Side-chain substitutions in a nanobody against a colicin D immunity protein domain

The target is a colicin D immunity protein domain-containing protein, with the sequence: MSIDLINLAKSAAKKEITADDFETKFFEGWRLEGESGVLAKDSKNIADCLYVIFDLAERYTSHPDRESYELDERALRAELEKALKNHGFL

The starting nanobody, numbered sequentially like the target, is: QLQLVESGGGLVQAGGSMRLSCAASGSIAHKKWGWHRQAPGKQRELVAAIFLDSTDYDDSVKGRFTISRDNTKNTVYLQMNSLKVEDTAVYYCARLFVLLPDIAYWGQGTQVTVSS

Folding the sequences together gives this model.
């Protein structure tokens, strides 16, 4: 369920899971929901929020020598919180 | 800084095979990676890309080239079979972004020369 991906992002923003755990579970869930067609059935608000979250997850890296476009854990959590609030999930 | 180091290039006879390697300085899991090439006097062009379980290939290399990765070695590969003279180029490994196609981080490139 795409709301499960939203809830995963909420857990990451609230520091209930690590950023690495979020990354792994988010892309695994994204792949499974894409294969099952669940993503195509999302409301516009859910789809728009997940698009932002996907961008953030793709830019996250645990590597300390990250590029300027990439995010560390603190930046990831802050941007996730912002995206969730902007779409009414926090 | 992300470091991408290509290796495996060189001279190969037409019809031959070669495998390129790209060692990344960090985790390659859950990121988009590509191989691009640039022949003399031409623009750099995408050859192959990999993201999660999905791969994409330029039509000119489909069935001959295979992109793959080993997450435990932080290495992306390009297996090139049935090489042709027109495959001669500098090959670049790239860190790509699914949603931001204008953003890429490049390796230094490795020369592949296919002789007839």
């Amino acid at each position: 369920m795409s709301i499960d991906l939203i809830n995963l992002a909420k857990s990451a923003a609230k520091k209930e899971i690590t950023a690495d755990d979020f990354e792994t579970k988010f892309f695994e869930g994204w792949r499974l929901e894409g294969e099952s067609g669940v993503l195509a059935k999302d409301s516009k608000n859910i789809a728009d929020c997940l698009y932002v979250i996907f961008d953030l997850a793709e830019r996250y890296t645990s590597h300390p020598d990250r590029e300027s476009y990439e995010l560390d854990e603190r930046a990831l959590r802050a941007e996730l919180e912002k995206a969730l609030k902007n779409h009414g999930f926090l | 800084q992300l470091q991408l180091v290509e290796s495996g290039g060189g001279l190969v006879q037409a019809g031959g095979s070669m495998r390129l390697s790209c060692a990344a300085s960090g985790s390659i899991a859950h990121k988009k990676w590509g191989w691009h090439r640039q022949a003399p006097g031409k623009q750099r062009e995408l050859v192959a890309a990999i993201f999660l379980d999905s791969t994409d290939y330029d039509d000119s290399v489909k069935g001959r080239f295979t992109i793959s990765r080993d997450n435990t070695k932080n290495t992306v590969y390009l297996q090139m079979n049935s090489l042709k003279v027109e495959d001669t180029a500098v090959y670049y490994c790239a860190r790509l972004f699914v949603l931001l196609p204008d953003i890429a981080y490049w390796g230094q490139g490795t020369q592949v020369t296919v002789s007839s």

Every structure and binding outcome described here is computed, not measured.

The first candidate, Lys32→Pro + Asp53→Gly + Leu100→Arg in the nanobody, is expected to leave affinity about the same. In CDR1, Pro32 rests against target Glu58, which the lysine only grazed. Gly53 in CDR2 gives up a salt bridge to target Arg31, while Arg100 in CDR3 lies against target Tyr69 as the leucine did. Gains and losses may cancel, and the starting sequence remains the working design.

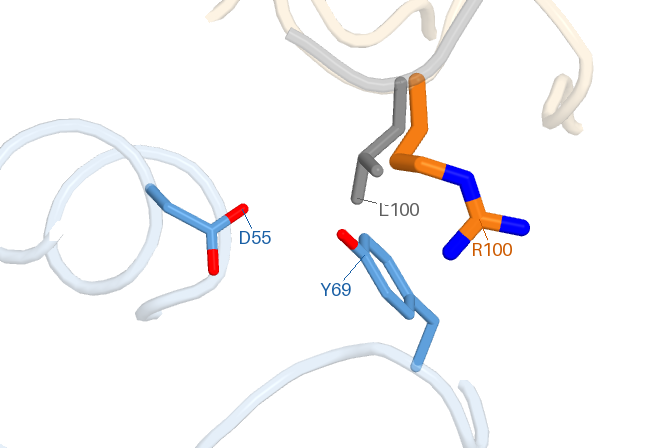
Leu100→Arg beside target Asp55 and Tyr69, with the old side chain gray, the new one orange and target residues blue. Each close-up shows one of several predicted models, with close polar atoms joined by dashes; a bond that most other predictions lack is treated as absent in the text.

Ser54→Arg + Tyr105→Asn is expected to enhance affinity, and both substitutions enter the working design. Position 54 in CDR2 makes no stable contact before or after. In CDR3, Tyr105 leaned on target Glu67, whereas the smaller asparagine only brushes Glu67 and Tyr69. The binder's Leu2 loses its hold on target Asp65 and Glu67, but its Gln1 gains packing on Asp65, its Leu52 meets target Arg31, and its Leu99 backbone hydrogen-bonds to target Glu58. Removing the ring may let the nanobody seat better, although neither substitution is tested alone.

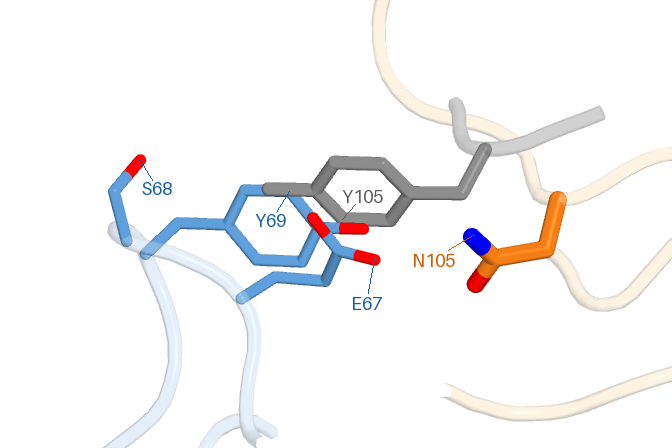
Tyr105→Asn with target Glu67, Ser68 and Tyr69.

With Asp53→Gly + Asn105→Tyr, the expectation is reduced affinity, so the pair is dropped. Glycine forfeits both packing and a salt bridge with target Arg31. The restored tyrosine returns to target Glu67, as does the binder's Leu2, while binder Leu100 comes off target Arg59. Either substitution could be responsible.

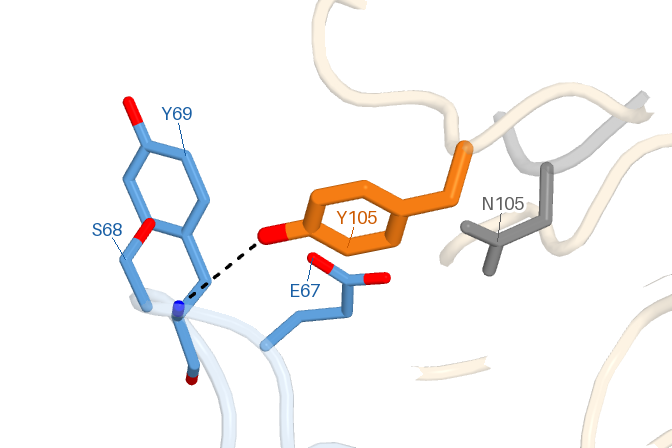
Asn105→Tyr with target Glu67, Ser68 and Tyr69.

Leu96→Phe, in CDR3, is expected to reduce affinity sharply. Both side chains scarcely reach target Glu58, so direct contact does not explain it. The neighboring binder residue Arg95 trades its hydrogen bond to the Glu58 backbone for a salt bridge with target Glu70, which suggests that the bulkier ring disturbs the loop. Leucine stays.

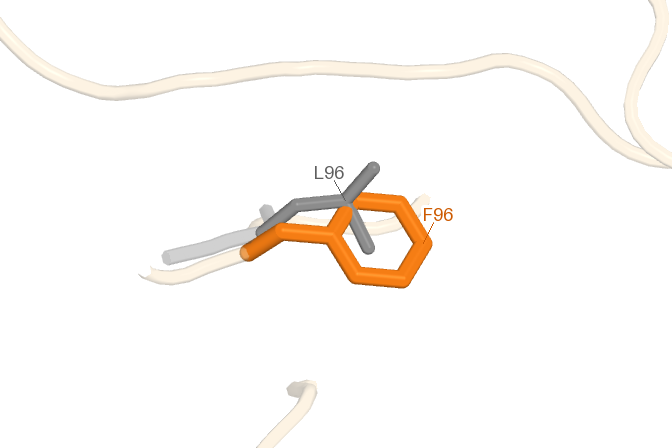
Leu96→Phe, with no target residue near enough to be drawn.

For His30→Tyr in CDR1, predicted affinity is essentially unchanged. Histidine already lies against target Thr24 and Phe27. Tyrosine keeps those contacts, adds target Glu23 and Glu28, and hydrogen-bonds to the latter. The new bond may only repay the cost of taking water from a carboxylate, and the working design keeps histidine.

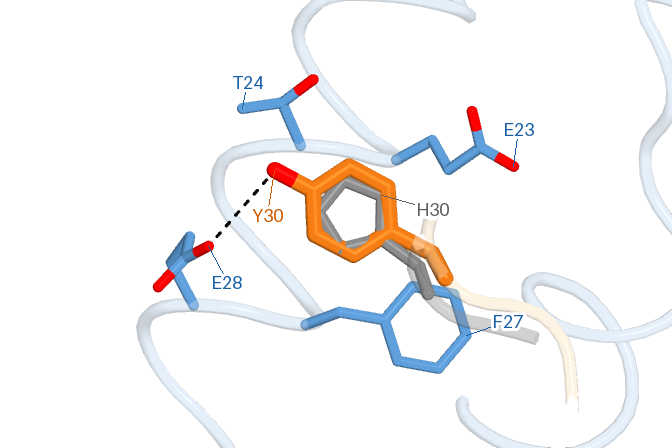
His30→Tyr with target Glu23, Thr24, Phe27 and Glu28.

Arg95→Ser is expected to cause a large reduction in affinity and is set aside. This CDR3 arginine donates a hydrogen bond to the backbone of target Glu58, a distance serine is probably too short to span. The candidate cannot be placed reliably on the target, suggesting that the arginine acts as an anchor.

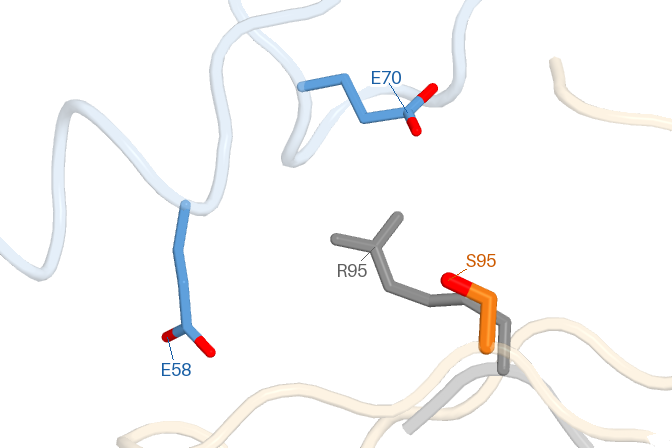
Arg95→Ser with target Glu58 and Glu70.

The candidate Phe51→Ile + Leu100→Asn is also expected to reduce affinity greatly. Phe51 in CDR2 sat against the aromatic rings of target Phe27 and Phe54, and Leu100 lay along target Arg59. Both replacements offer less nonpolar surface, but no dependable binding geometry emerges and their effects cannot be separated. Neither is kept.

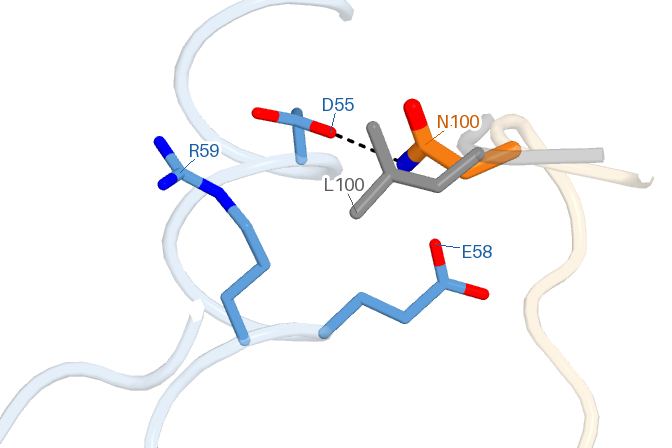
Leu100→Asn with target Asp55, Glu58 and Arg59.

Leu99→Gln + Asn105→Tyr lowers expected affinity, leaving the working design as it is. Leu99 in CDR3 nestles against target Tyr51, Phe54 and Asp55, with its backbone bonded to target Glu58. Glutamine still touches both rings and hydrogen-bonds to the Tyr51 backbone, but loses the Asp55 and Glu58 interactions. A polar amide may suit this aromatic patch poorly, though Tyr105, back against target Glu67, could share the blame.

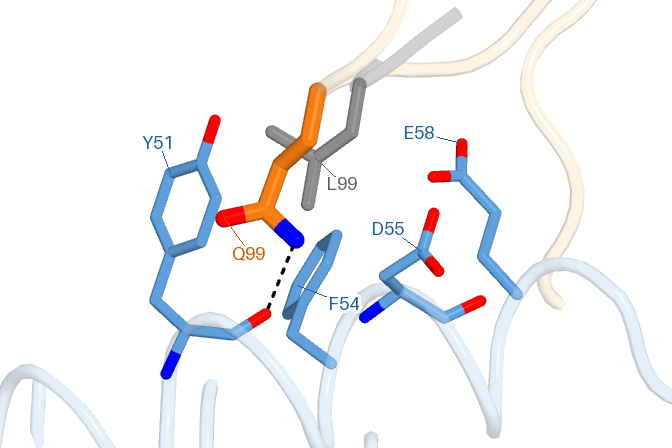
Leu99→Gln with target Tyr51, Phe54, Asp55 and Glu58.

Val98→Pro + Ile103→Leu, both in CDR3, brings a steep fall in predicted affinity and is discarded. Valine fitted against target Phe54 and Glu58 and made a backbone hydrogen bond to Glu58. The nanobody now docks differently, with Pro98 against target Asp55, while position 103 keeps its contact with target Tyr69. Proline, which lacks a backbone NH and restricts the loop's shape, is the likelier cause, though it is not tested alone.

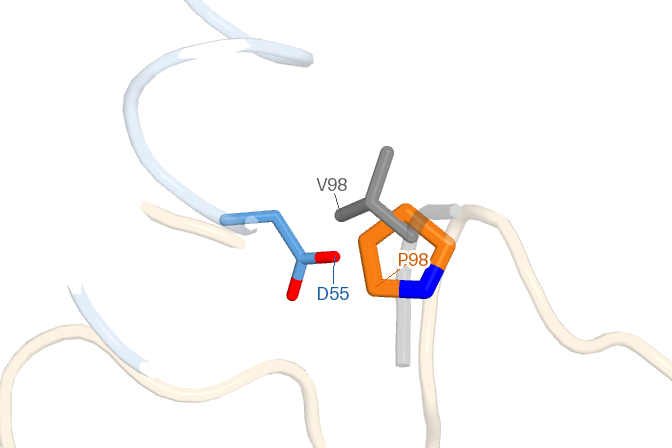
Val98→Pro with target Asp55, the old binder laid onto the new pose.

Trp33→Tyr is expected to make little difference to affinity. Neither aromatic side chain at this CDR1 position touches the target consistently. Binder Lys31 picks up a salt bridge with target Glu23 without evident benefit, and tryptophan is retained.

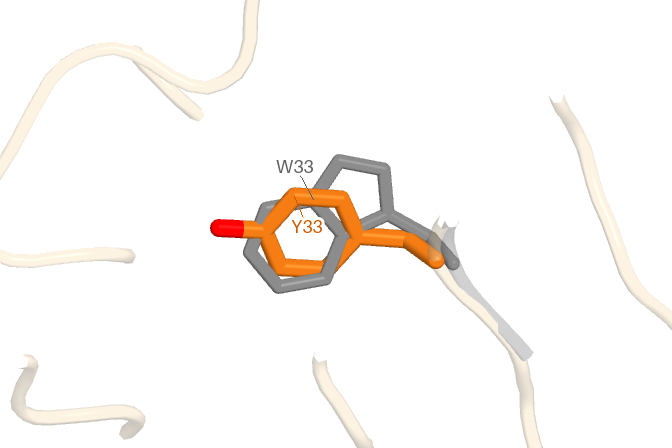
Trp33→Tyr, with no target residue close enough to show.

Leu99→His is expected to reduce affinity severely, so leucine stays. Histidine touches the same target residues, Tyr51, Phe54 and Asp55, and preserves the backbone bond to target Glu58, so the local contacts do not account for the loss. Taken with the glutamine candidate, it suggests that partly burying polar atoms here is costly.

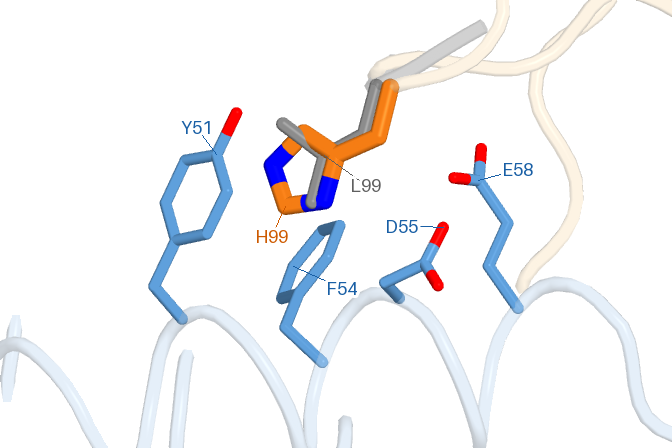
Leu99→His with target Tyr51, Phe54, Asp55 and Glu58.

With Phe97→Leu + Leu99→Ile, expected affinity holds roughly level, and the pair is not adopted. Leu97 in CDR3 covers target Glu58 and Tyr69 as phenylalanine did, and Ile99 reproduces the contacts of Leu99. This fits the idea that position 99 needs aliphatic character more than one exact shape.

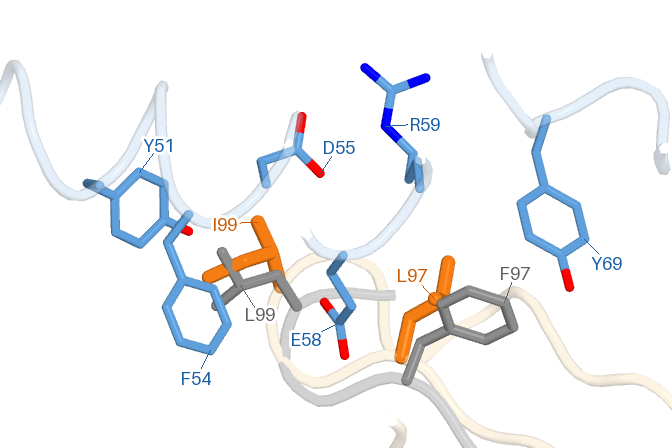
Leu99→Ile and Phe97→Leu with target Tyr51, Phe54, Asp55, Glu58, Arg59 and Tyr69.

Arg95→Tyr is expected to reduce affinity by a wide margin and is rejected. As with serine, replacing the side chain that bonds to the backbone of target Glu58 leaves no trustworthy model of the complex. Bulk and a hydroxyl apparently cannot stand in for arginine's reach and positive charge.

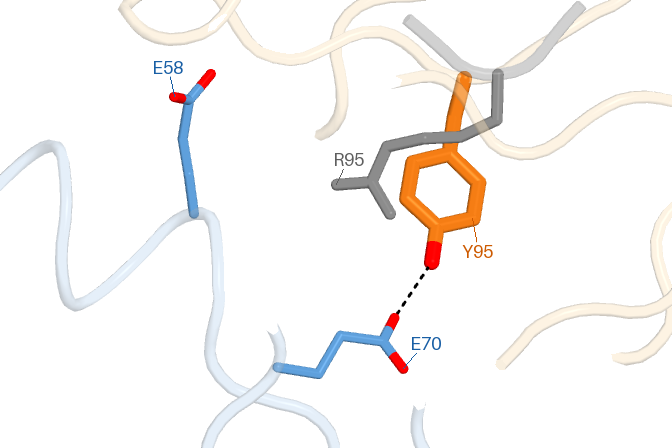
Arg95→Tyr with target Glu58 and Glu70.

Phe97→Tyr is expected to enhance affinity and joins the working design. The ring still lies against target Glu58 and Tyr69, and its new hydroxyl hydrogen-bonds to target Glu70. Since that hydroxyl is the only chemical difference, the gain plausibly comes from adding a polar interaction without sacrificing packing.

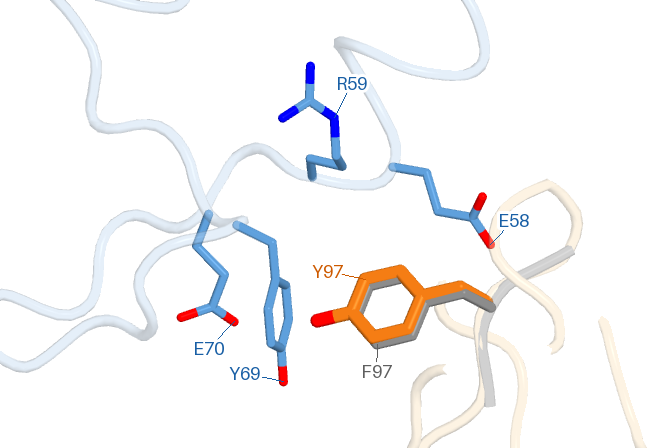
Phe97→Tyr with target Glu58, Arg59, Tyr69 and Glu70.

For Tyr97→Phe + Asn105→Tyr, the prediction is much lower affinity, and neither reversal is kept. Phe97 loses the bond to target Glu70 and shifts its packing from target Tyr69 to Arg59, while still touching Glu58. Asn105, which in the working design now hydrogen-bonds to Tyr69, gives way to a tyrosine that leans on target Glu67 and bonds to the Tyr69 backbone. The drop exceeds the earlier gain at position 97, hinting that Asn105 contributes too.

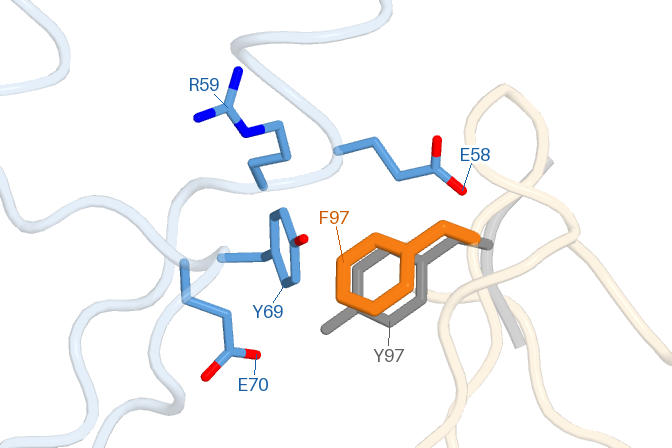
Tyr97→Phe with target Glu58, Arg59, Tyr69 and Glu70.

Asp53→Gly + Leu100→Arg + Ile103→Leu is expected to enhance affinity, and all three are carried forward. Gly53 again surrenders the salt bridge to target Arg31, and Leu103 takes isoleucine's place against target Tyr69. Arg100 keeps the packing on target Arg59, despite their like charges, and adds a salt bridge to target Asp55. That bridge, absent when Arg100 appeared in the first candidate, is an attractive explanation, but the gain belongs to the combination.

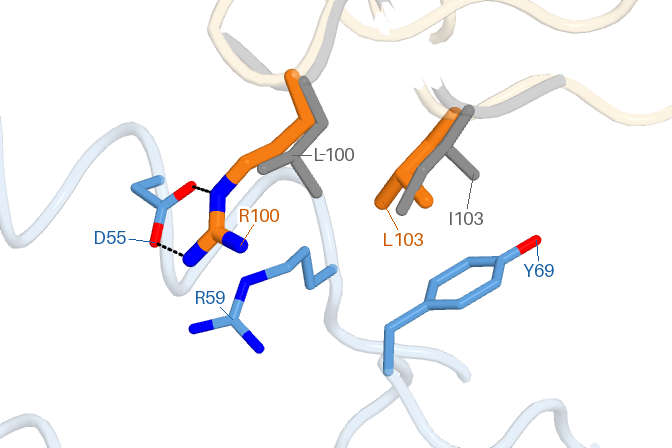
Leu100→Arg and Ile103→Leu with target Asp55, Arg59 and Tyr69.

Phe51→Leu + Arg95→Ile + Arg100→Asn is expected to reduce affinity drastically and is not taken up. It removes the ring that met target Phe27 and Phe54, the donor to the target Glu58 backbone, and the charge paired with target Asp55. No reliable docking results. Losing Arg95 might suffice, given the earlier substitutions there.

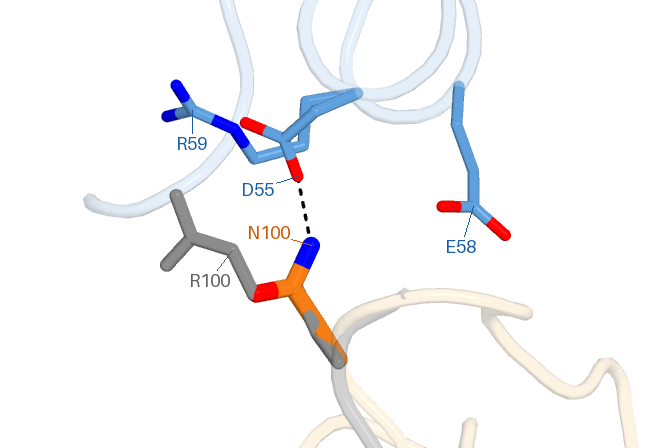
Arg100→Asn with target Asp55, Glu58 and Arg59.

The best design overall carries Asp53→Gly + Ser54→Arg + Phe97→Tyr + Leu100→Arg + Ile103→Leu + Tyr105→Asn. Its interface is confidently modelled, and its expected affinity is far above that of the starting nanobody.

Its sequence is: QLQLVESGGGLVQAGGSMRLSCAASGSIAHKKWGWHRQAPGKQRELVAAIFLGRTDYDDSVKGRFTISRDNTKNTVYLQMNSLKVEDTAVYYCARLYVLRPDLANWGQGTQVTVSS

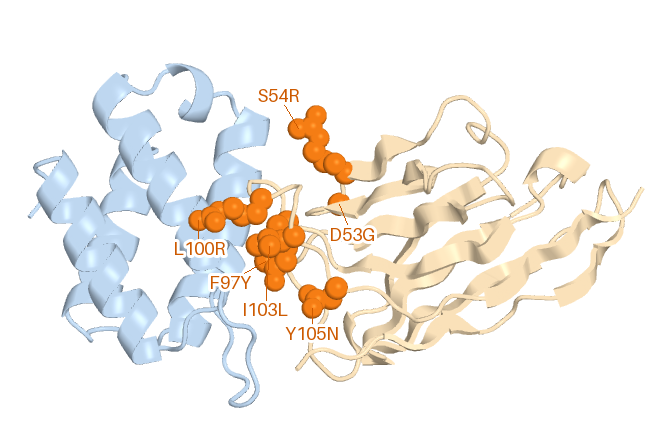
The whole final complex, target pale blue and binder pale orange, with side chains that differ from the start as orange spheres.

The predictions favor a binder whose CDR3 gathers around target Glu58, with Arg95 bonding to that residue's backbone and the backbones of Val98 and Leu99 supplying further hydrogen bonds. Position 99 does best with an aliphatic side chain against target Tyr51 and Phe54. Tyrosine is preferred at 97, although its bond to target Glu70 is not a steady feature of the final model. Arg100 beside target Asp55 and Leu103 on target Tyr69 are favored as part of a combination, and every candidate that restores tyrosine in place of Asn105 fares worse. Outside CDR3, the binder's His30, Phe51 and Leu52 cover the patch around target Phe27, and its Gln1 holds target Asp65, while the salt bridge from its position 53 appears dispensable.

The predictions argue against replacing the binder's Arg95, enlarging position 96 to phenylalanine, or putting a polar side chain at 99. Proline at 98 and loss of the ring at 51 also look unfavorable, though both are seen only alongside other substitutions.